A binder at this site on RlmB, a 23S rRNA (guanosine-2'-O-)-methyltransferase from unclassified Candidatus Hydrogenedentes, faces a chemically mixed surface. Lysines and arginines lie alongside carboxylates and aromatic rings, so covering the nonpolar groups risks stripping water from the charged ones. All structures and binding effects described here are computed, and none is measured.

Target sequence: MRSIESDVVVGRLPALACLRAGKREVYRALVYENAEGIEEVTAALPAERIVRTDRASLDRLANGARHQGVVLEVSPLPLLSLGAWLDKGVPEQCAVLILDGITDPMNFGAVIRSAAAFGAAGVLFQKDRAAPITPAVVKASAGGVEYMDLIQVTNLVRDIQRLKKEGFWVNALDAGGDRLLWQADLRGRVALVIGSEGTGIRRLVREHSDFIVSIPVRKELDSLNASVSAGIALGEWVRQNRGGFSDAVEAPGT

Starting minibinder sequence: MVIEVKMKFNFIDEKGEDIEVSVILRLSPYGKFQIVIEPKDLKKKQAKKVLKKVEKAVKKVKKILRENGKEKEVKEVEFAYKKFKKELLK

This is the structural model for those sequences.
């Protein structure tokens, strides 16, 4: 006898993101009829997949999380191997985030949110050195997990070497960089490595990177939060590759 | 578009097993340069043999770039080669 693997998506906004992205099969939507804003959820599914239920049942399914009257039962969030991700066909112009030791669920979710918002091609992380993809991570991502290829690996160094063979240029963000982030060339296939808040990027990961780039900060403050660093790096990647932040009229060039 | 120089080396390890080492020198259309080696953990004798051939290829790449006025790219190649050599020889 086979069991059907399932997952839950809790909350109105995460549910809408899941439905809009369309990456996961939605087995059921459990809704509290008087909840504000459920109409968009119920309109997105066939009536036979909508289960109208009471608040107590939703409280139980949400396991204490705020559900706002909505819980989806869905297929599990897909986690890709690096090989499977590469086999999908990776654009010649793209960015992938590589997370080295991001264990805080809020930071992990925030990084995924930024990656999705800026259009990164994927987020790569090591199973044993990252937060698991829990409901907390999903919520912190503000629906970003539904739009992002999540690449789970067992050995960052080996997979960085594989990415380089596939034409990726690996940029590790570290205070001791050889160049400033603004001086890095982020065109083509790039990987952006973000380290943990406490220890930064591990030595072997750093050694296998093509470039070490730094975000200049006041030295009294040491470092930035990991999700902030990821956001700044992705913002610079977008600036270089979309032309949207050019100084065409007013700003001096660097 | 991308210019690649690929090299393969075949060695025998101390257990008598074959080791195939691949090296790729890659120059992007934007002037970025990288040297990719797999596997990286080589014995010193093997590393020196690999390095000798890589150095020769790097010199050719630099010469072509200089002849085309690409001095920034020459610096990128020099940076990548120095890093590669340091990491390969430990």
């Amino acid at each position: 006898m086979r069991s059907i693997e399932s997952d839950v998506v809790v909350g109105r906004l995460p549910a809408l993101a899941c439905l809009r992205a369309g990456k996961r099969e939605v087995y059921r939507a459990l809704v509290y009829e008087n909840a504000e804003g459920i109409e968009e959820v119920t309109a997105a599914l066939p009536a036979e997949r909508i289960v109208r239920t009471d608040r107590a049942s939703l409280d139980r399914l949400a396991n204490g999380a705020r559900h706002q009257g909505v819980v989806l039962e869905v297929s599990p969030l897909p986690l890709l191997s690096l090989g499977a991700w590469l086999d999908k066909g990776v654009p010649e112009q793209c960015a992938v985030l590589i997370l080295d030791g991001i264990t805080d669920p809020m930071n992990f979710g925030a990084v995924i949110r930024s990656a999705a918002a800026f259009g990164a091609a994927g987020v790569l992380f090591q199973k044993d050195r990252a937060a698991p993809i829990t409901p907390a991570v999903v919520k912190a991502s503000a629906g970003g997990v539904e739009y992002m290829d999540l690449i789970q690996v067992t050995n960052l160094v080996r997979d960085i070497q594989r990415l380089k063979k596939e034409g990726f240029w690996v940029n590790a963000l570290d205070a001791g960089g050889d160049r400033l982030l603004w001086q890095a060339d982020l065109r083509g296939r790039v990987a952006l490595v973000i380290g943990s808040e406490g220890t930064g990027i591990r030595r072997l990961v750093r050694e296998h990177s093509d470039f070490i780039v730094s975000i200049p900060v006041r030295k009294e403050l040491d470092s930035l939060n990991a999700s902030v660093s990821a956001g700044i790096a992705l913002g610079e990647w977008v600036r270089q590759n979309r032309g949207g932040f050019s100084d065409a009229v007013e700003a001096p060039g660097t | 578009m991308v210019i690649e120089v690929k090299m393969k080396f075949n060695f025998i390890d101390e257990k008598g097993e074959d080791i195939e080492v691949s090296v790729i020198l890659r120059l992007s259309p934007y002037g970025k340069f990288q040297i990719v080696i797999e596997p990286k953990d080589l014995k010193k004798k093997q590393a020196k043999k690999v390095l000798k051939k890589v150095e020769k290829a790097v010199k050719k790449v630099k010469k072509i770039l200089r002849e085309n006025g690409k001095e920034k790219e020459v610096k990128e190649v020099e940076f990548a080669y120095k890093k590669f050599k340091k990491e390969l020889l430990k």

The binder has 90 residues, and every higher residue number cited belongs to the target. In the starting design, which is the initial baseline, binder strands 2 and 3 cover target K164, K165 and W169, while helix 2 reaches D178, R179 and S209.

The candidate E76→V + E87→V is predicted to bind about as well as the baseline. Helix 2 gives up both the E76 salt bridge to target R179 and the like-charge approach of E87 to E207, and neither valine finds a lasting contact. Lost attraction and relieved repulsion may cancel.

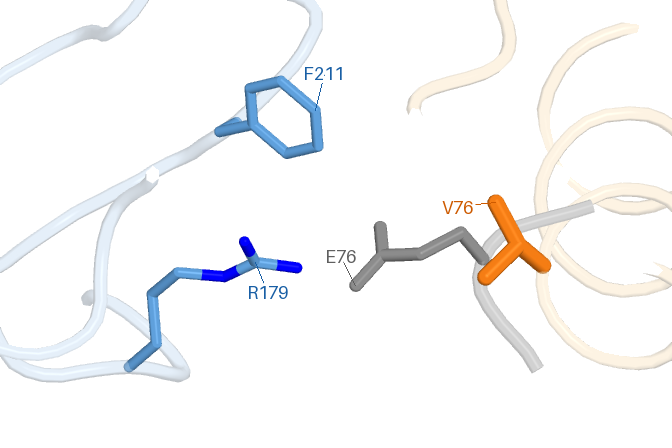
E76→V near target R179 and F211, with the old side chain gray, the new one orange and target residues blue. Here and below, any dashes link polar atoms that lie close in one sampled model; the discussion ignores those that don't recur across predictions.

K32→W + Q34→P, in strand 3, is predicted to impair binding. In the baseline, both residues rest on target W169; K32 hydrogen-bonds to the D185 and R187 backbones, and Q34 to D210 and the F168 backbone. The candidate cannot be placed reliably, possibly because proline disrupts the strand, although the tryptophan may contribute.

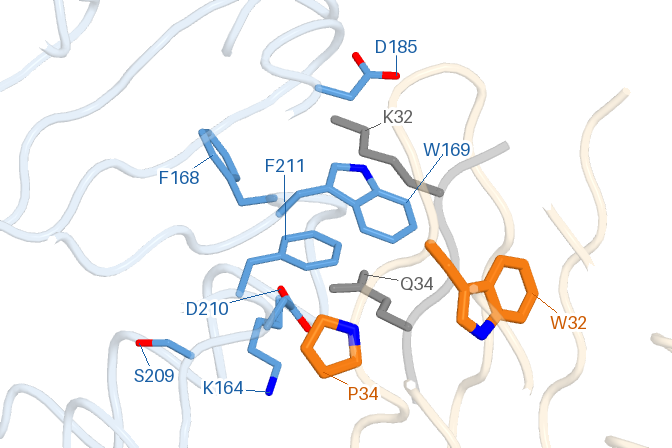
K32→W + Q34→P laid onto the baseline pose, with target F168, W169, D185 and D210.

E87→M gives a large predicted gain and becomes the baseline. Methionine only grazes target E207, but removes the acid facing it while the E76 salt bridge remains. Binder F79 also gains packing against F211, and K90 against E207. Relief of repulsion may let helix 2 settle more closely, though a specific advantage over valine remains possible.

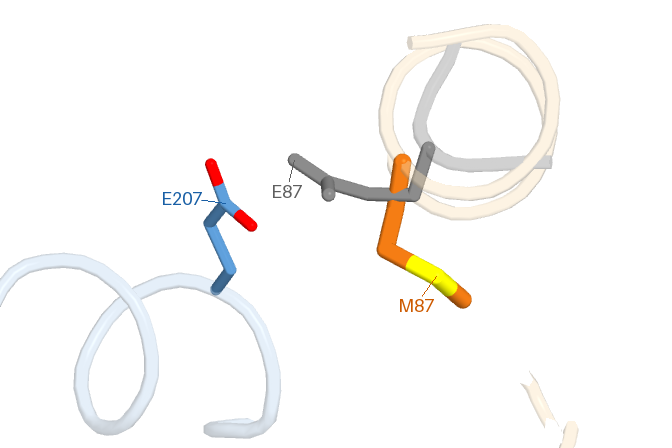
E87→M beside target E207.

With Y30→W, predicted binding is essentially unchanged. The loop tyrosine lies against target R187, and the larger indole extends this contact to G188 without evident benefit. Tyrosine stays.

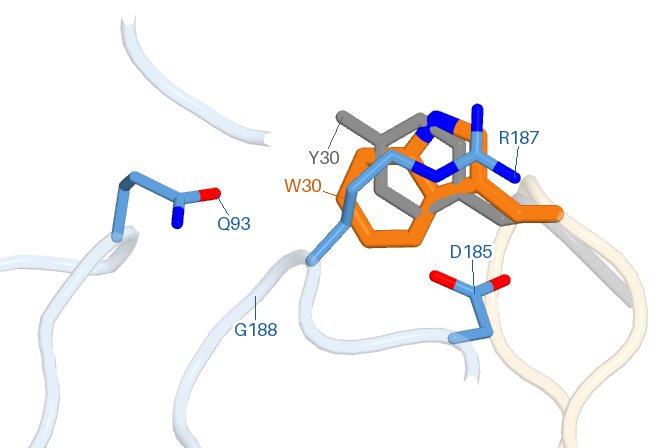
Y30→W with target Q93, D185, R187 and G188.

The Q34→L candidate is predicted to bind far more weakly. Glutamine lies against target W169 while hydrogen-bonding to D210 and the F168 backbone. Leucine is similar in size but can form neither bond, and no dependable binding mode emerges, suggesting that this position needs a polar end group.

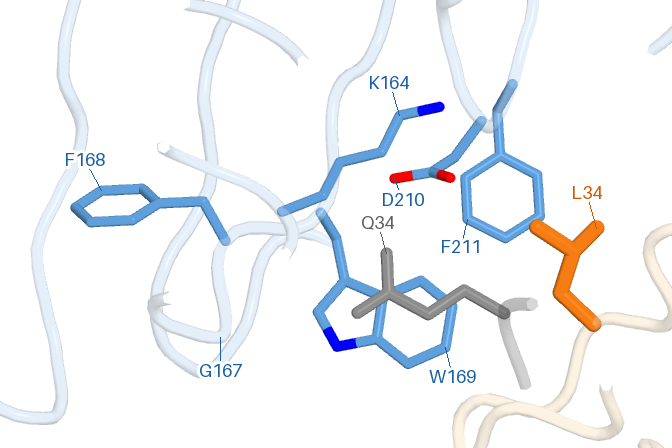
Q34→L with target F168, W169 and D210.

K32→M + Q34→R makes no appreciable difference to predicted binding and is not kept. Methionine preserves packing on target W169 and D185 without the lysine's hydrogen bonds. Arginine bonds to the K164 and F168 backbones and forms a salt bridge with D210, apparently filling the glutamine's role. Losses elsewhere, including the bond from binder R26 to the K165 backbone, may offset any benefit.

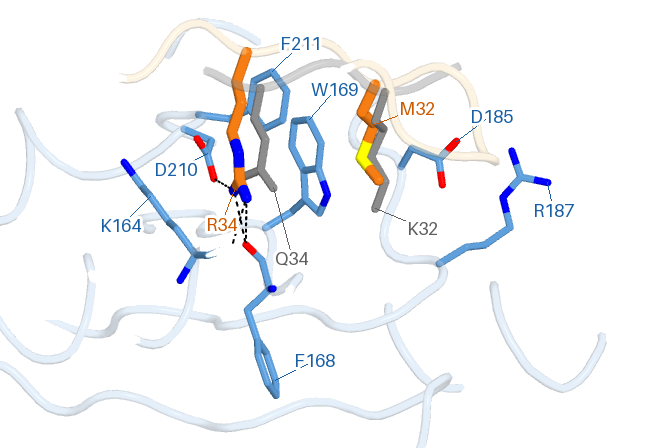
K32→M + Q34→R with target K164, F168, W169, D185 and D210.

K40→Y is predicted to improve binding and is carried forward. The loop lysine touches only target H208, whereas tyrosine also reaches V157 and R158, plausibly because its broad ring can span the two target helices. In helix 2, binder M87 now meets H208, and K83 adds a hydrogen bond to the R206 backbone.

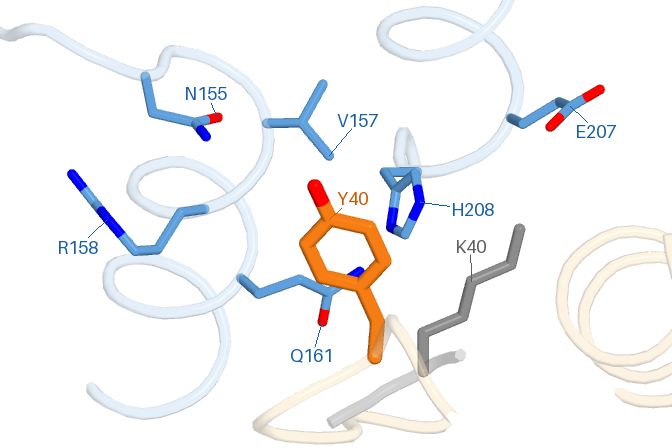
K40→Y with target V157, R158 and H208.

Q34→N + V36→I leaves predicted binding level, and the baseline stands. The shorter amide loses the target F168 backbone but keeps its hydrogen bond to D210, which may therefore be the more important partner. Isoleucine lies along K164 and K165, as valine does.

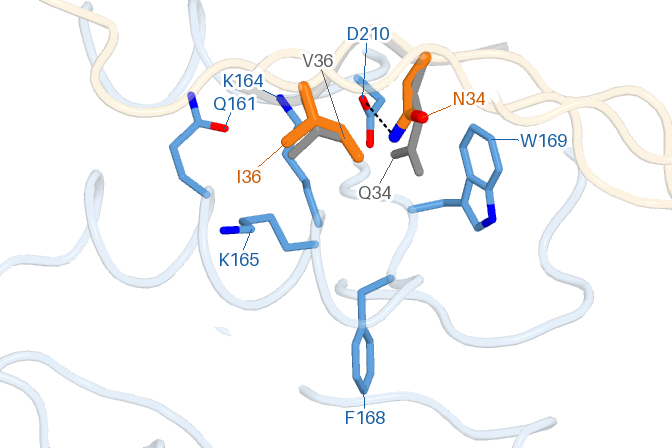
Q34→N + V36→I with target K164, K165, F168 and D210.

F33→K brings a large predicted loss. This strand 3 phenylalanine only brushes target W169 and F211, so direct contacts do not explain why the candidate lacks a well-defined pose. The ring may instead support the binder's own core, where a charge would be costly.

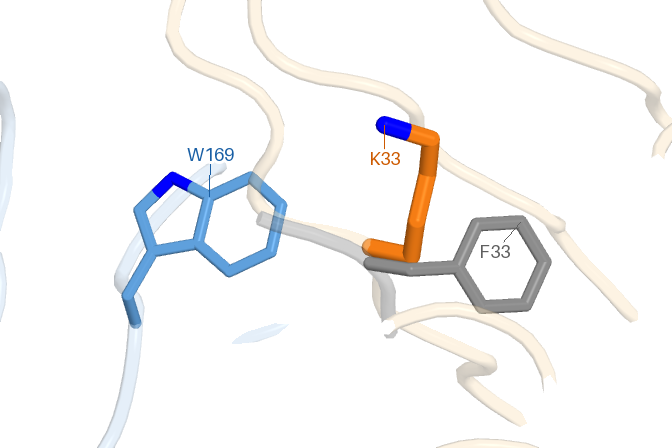
F33→K near target W169.

I35→E + I37→Q is predicted to diminish binding sharply. The isoleucines have only marginal contact with target K164 and Q161, respectively, yet the candidate's placement becomes uncertain. Because side chains alternate along a strand, both should share a face with F33, and polar replacements may destabilize the fold.

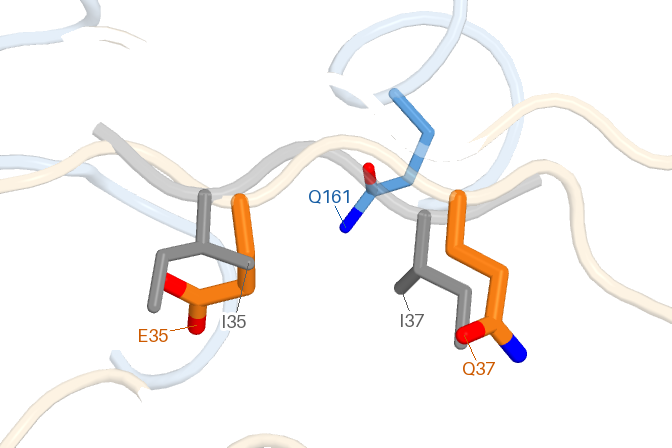
I35→E + I37→Q near target Q161.

The L27→S + Y30→Q candidate is predicted to bind more tightly and becomes the baseline. Glutamine retains the loop's contact with target R187 and adds D185, while serine in strand 2 lightly touches W169, where leucine had no persistent contact. The binder I35 backbone gains a hydrogen bond to K164, although R26 leaves W169 and K32 loses its bond to R187. A small repositioning may be responsible, and neither substitution can be credited alone.

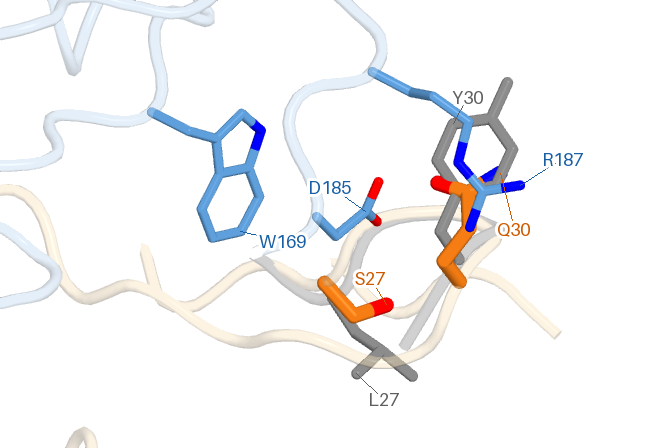
L27→S + Y30→Q with target W169, D185 and R187.

For F33→I + E76→D, the predicted loss is large. The shorter acid no longer pairs with target R179, and isoleucine, like phenylalanine, scarcely reaches W169 and F211. Packing also lapses between binder Q30 and D185, F79 and F211, and K90 and L204. Altered core packing could compound the missing salt bridge, but the two effects are not separated.

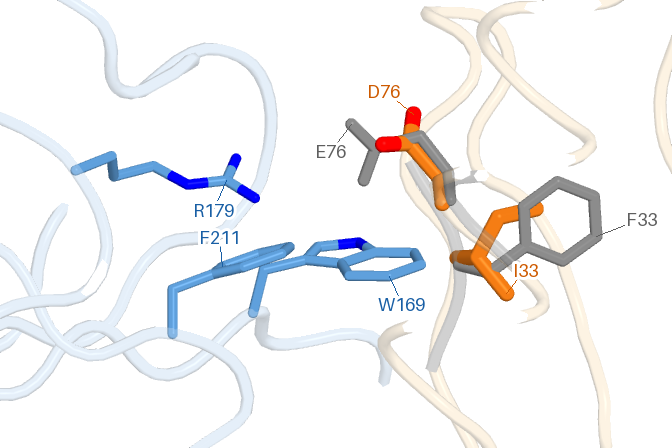
F33→I + E76→D with target W169, R179 and F211.

K32→L is predicted to be roughly neutral, so lysine remains. Leucine gives up target D185, including the backbone hydrogen bond, but still covers W169 and F211. Together with the methionine candidate, this suggests that position 32 contributes mainly through aliphatic contact with the two rings.

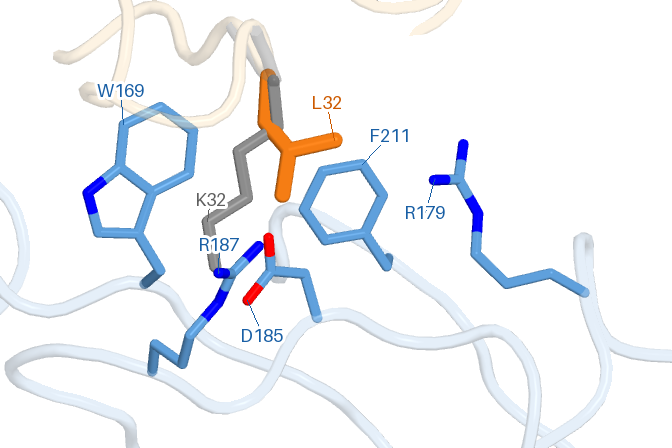
K32→L with target W169, D185 and F211.

R26→M + E76→Y is predicted to impair binding severely. The substitutions remove the arginine that bonds to the target K165 backbone and the acid that pairs with R179, and the resulting complex is too uncertain to interpret. Losing polar anchors on both strand 2 and helix 2 is a plausible cause, with the share of each unknown.

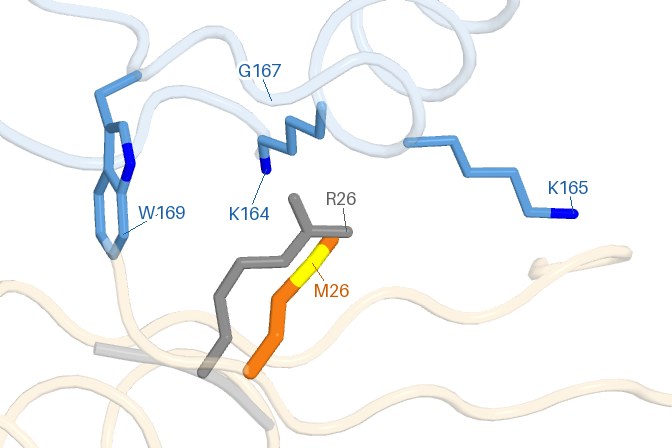
R26→M with target K164, K165, G167 and W169.

K90→Y has little effect on predicted binding and is not adopted. The terminal lysine touches target L204 but sits near the like charge of R203, whereas tyrosine rests against R203 itself. The exchange may matter little at a potentially mobile chain end.

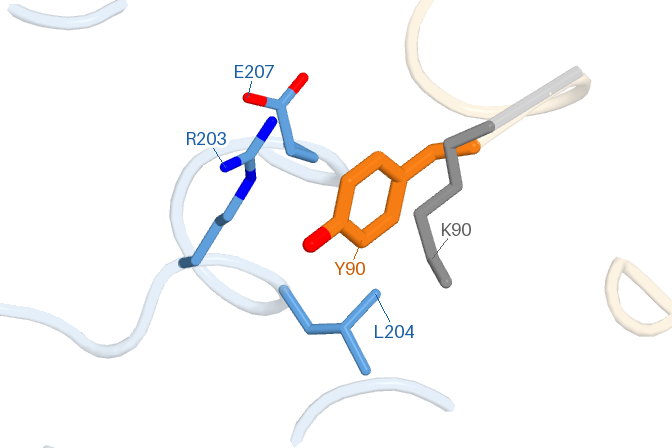
K90→Y with target R203, L204 and E207.

The best design of the series carries L27→S + Y30→Q + K40→Y + E87→M and is predicted to bind far more tightly than the start, with a confidently modelled interface.

Final sequence: MVIEVKMKFNFIDEKGEDIEVSVILRSSPQGKFQIVIEPYDLKKKQAKKVLKKVEKAVKKVKKILRENGKEKEVKEVEFAYKKFKKMLLK

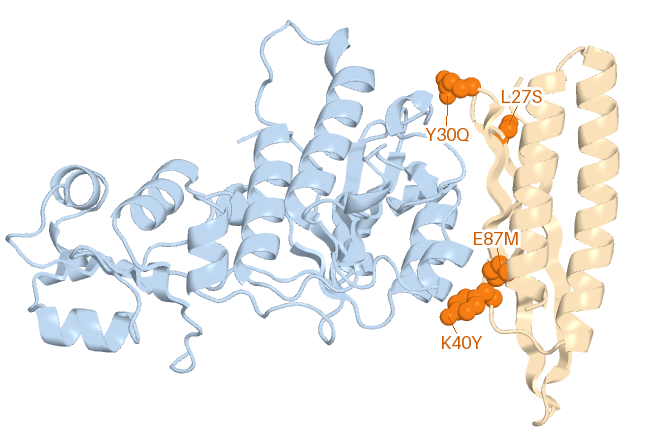
The final complex, with the target pale blue, the binder pale orange and side chains that differ from the start as orange spheres.

The predictions favor a binder whose strands cover target W169 while satisfying the polar groups around it. Position 34 calls for a hydrogen-bond donor to D210, with glutamine retained and asparagine or arginine tolerated in paired substitutions. Position 32 suits a side chain with enough aliphatic length to lie on W169 and F211. In the loops, the preference is for tyrosine at 40, against V157, R158 and H208, and for glutamine at 30 when accompanied by serine at 27.

On helix 2, the predictions favor uncharged methionine at 87 beside target E207. They also support keeping binder E76 opposite R179 and R26 at the K165 backbone, although neither is varied alone. They disfavor an acid at 87, leucine or proline at 34, and replacement of F33 or polar substitution of the I35 and I37 pair, hydrophobic side chains that probably hold the binding strand in shape.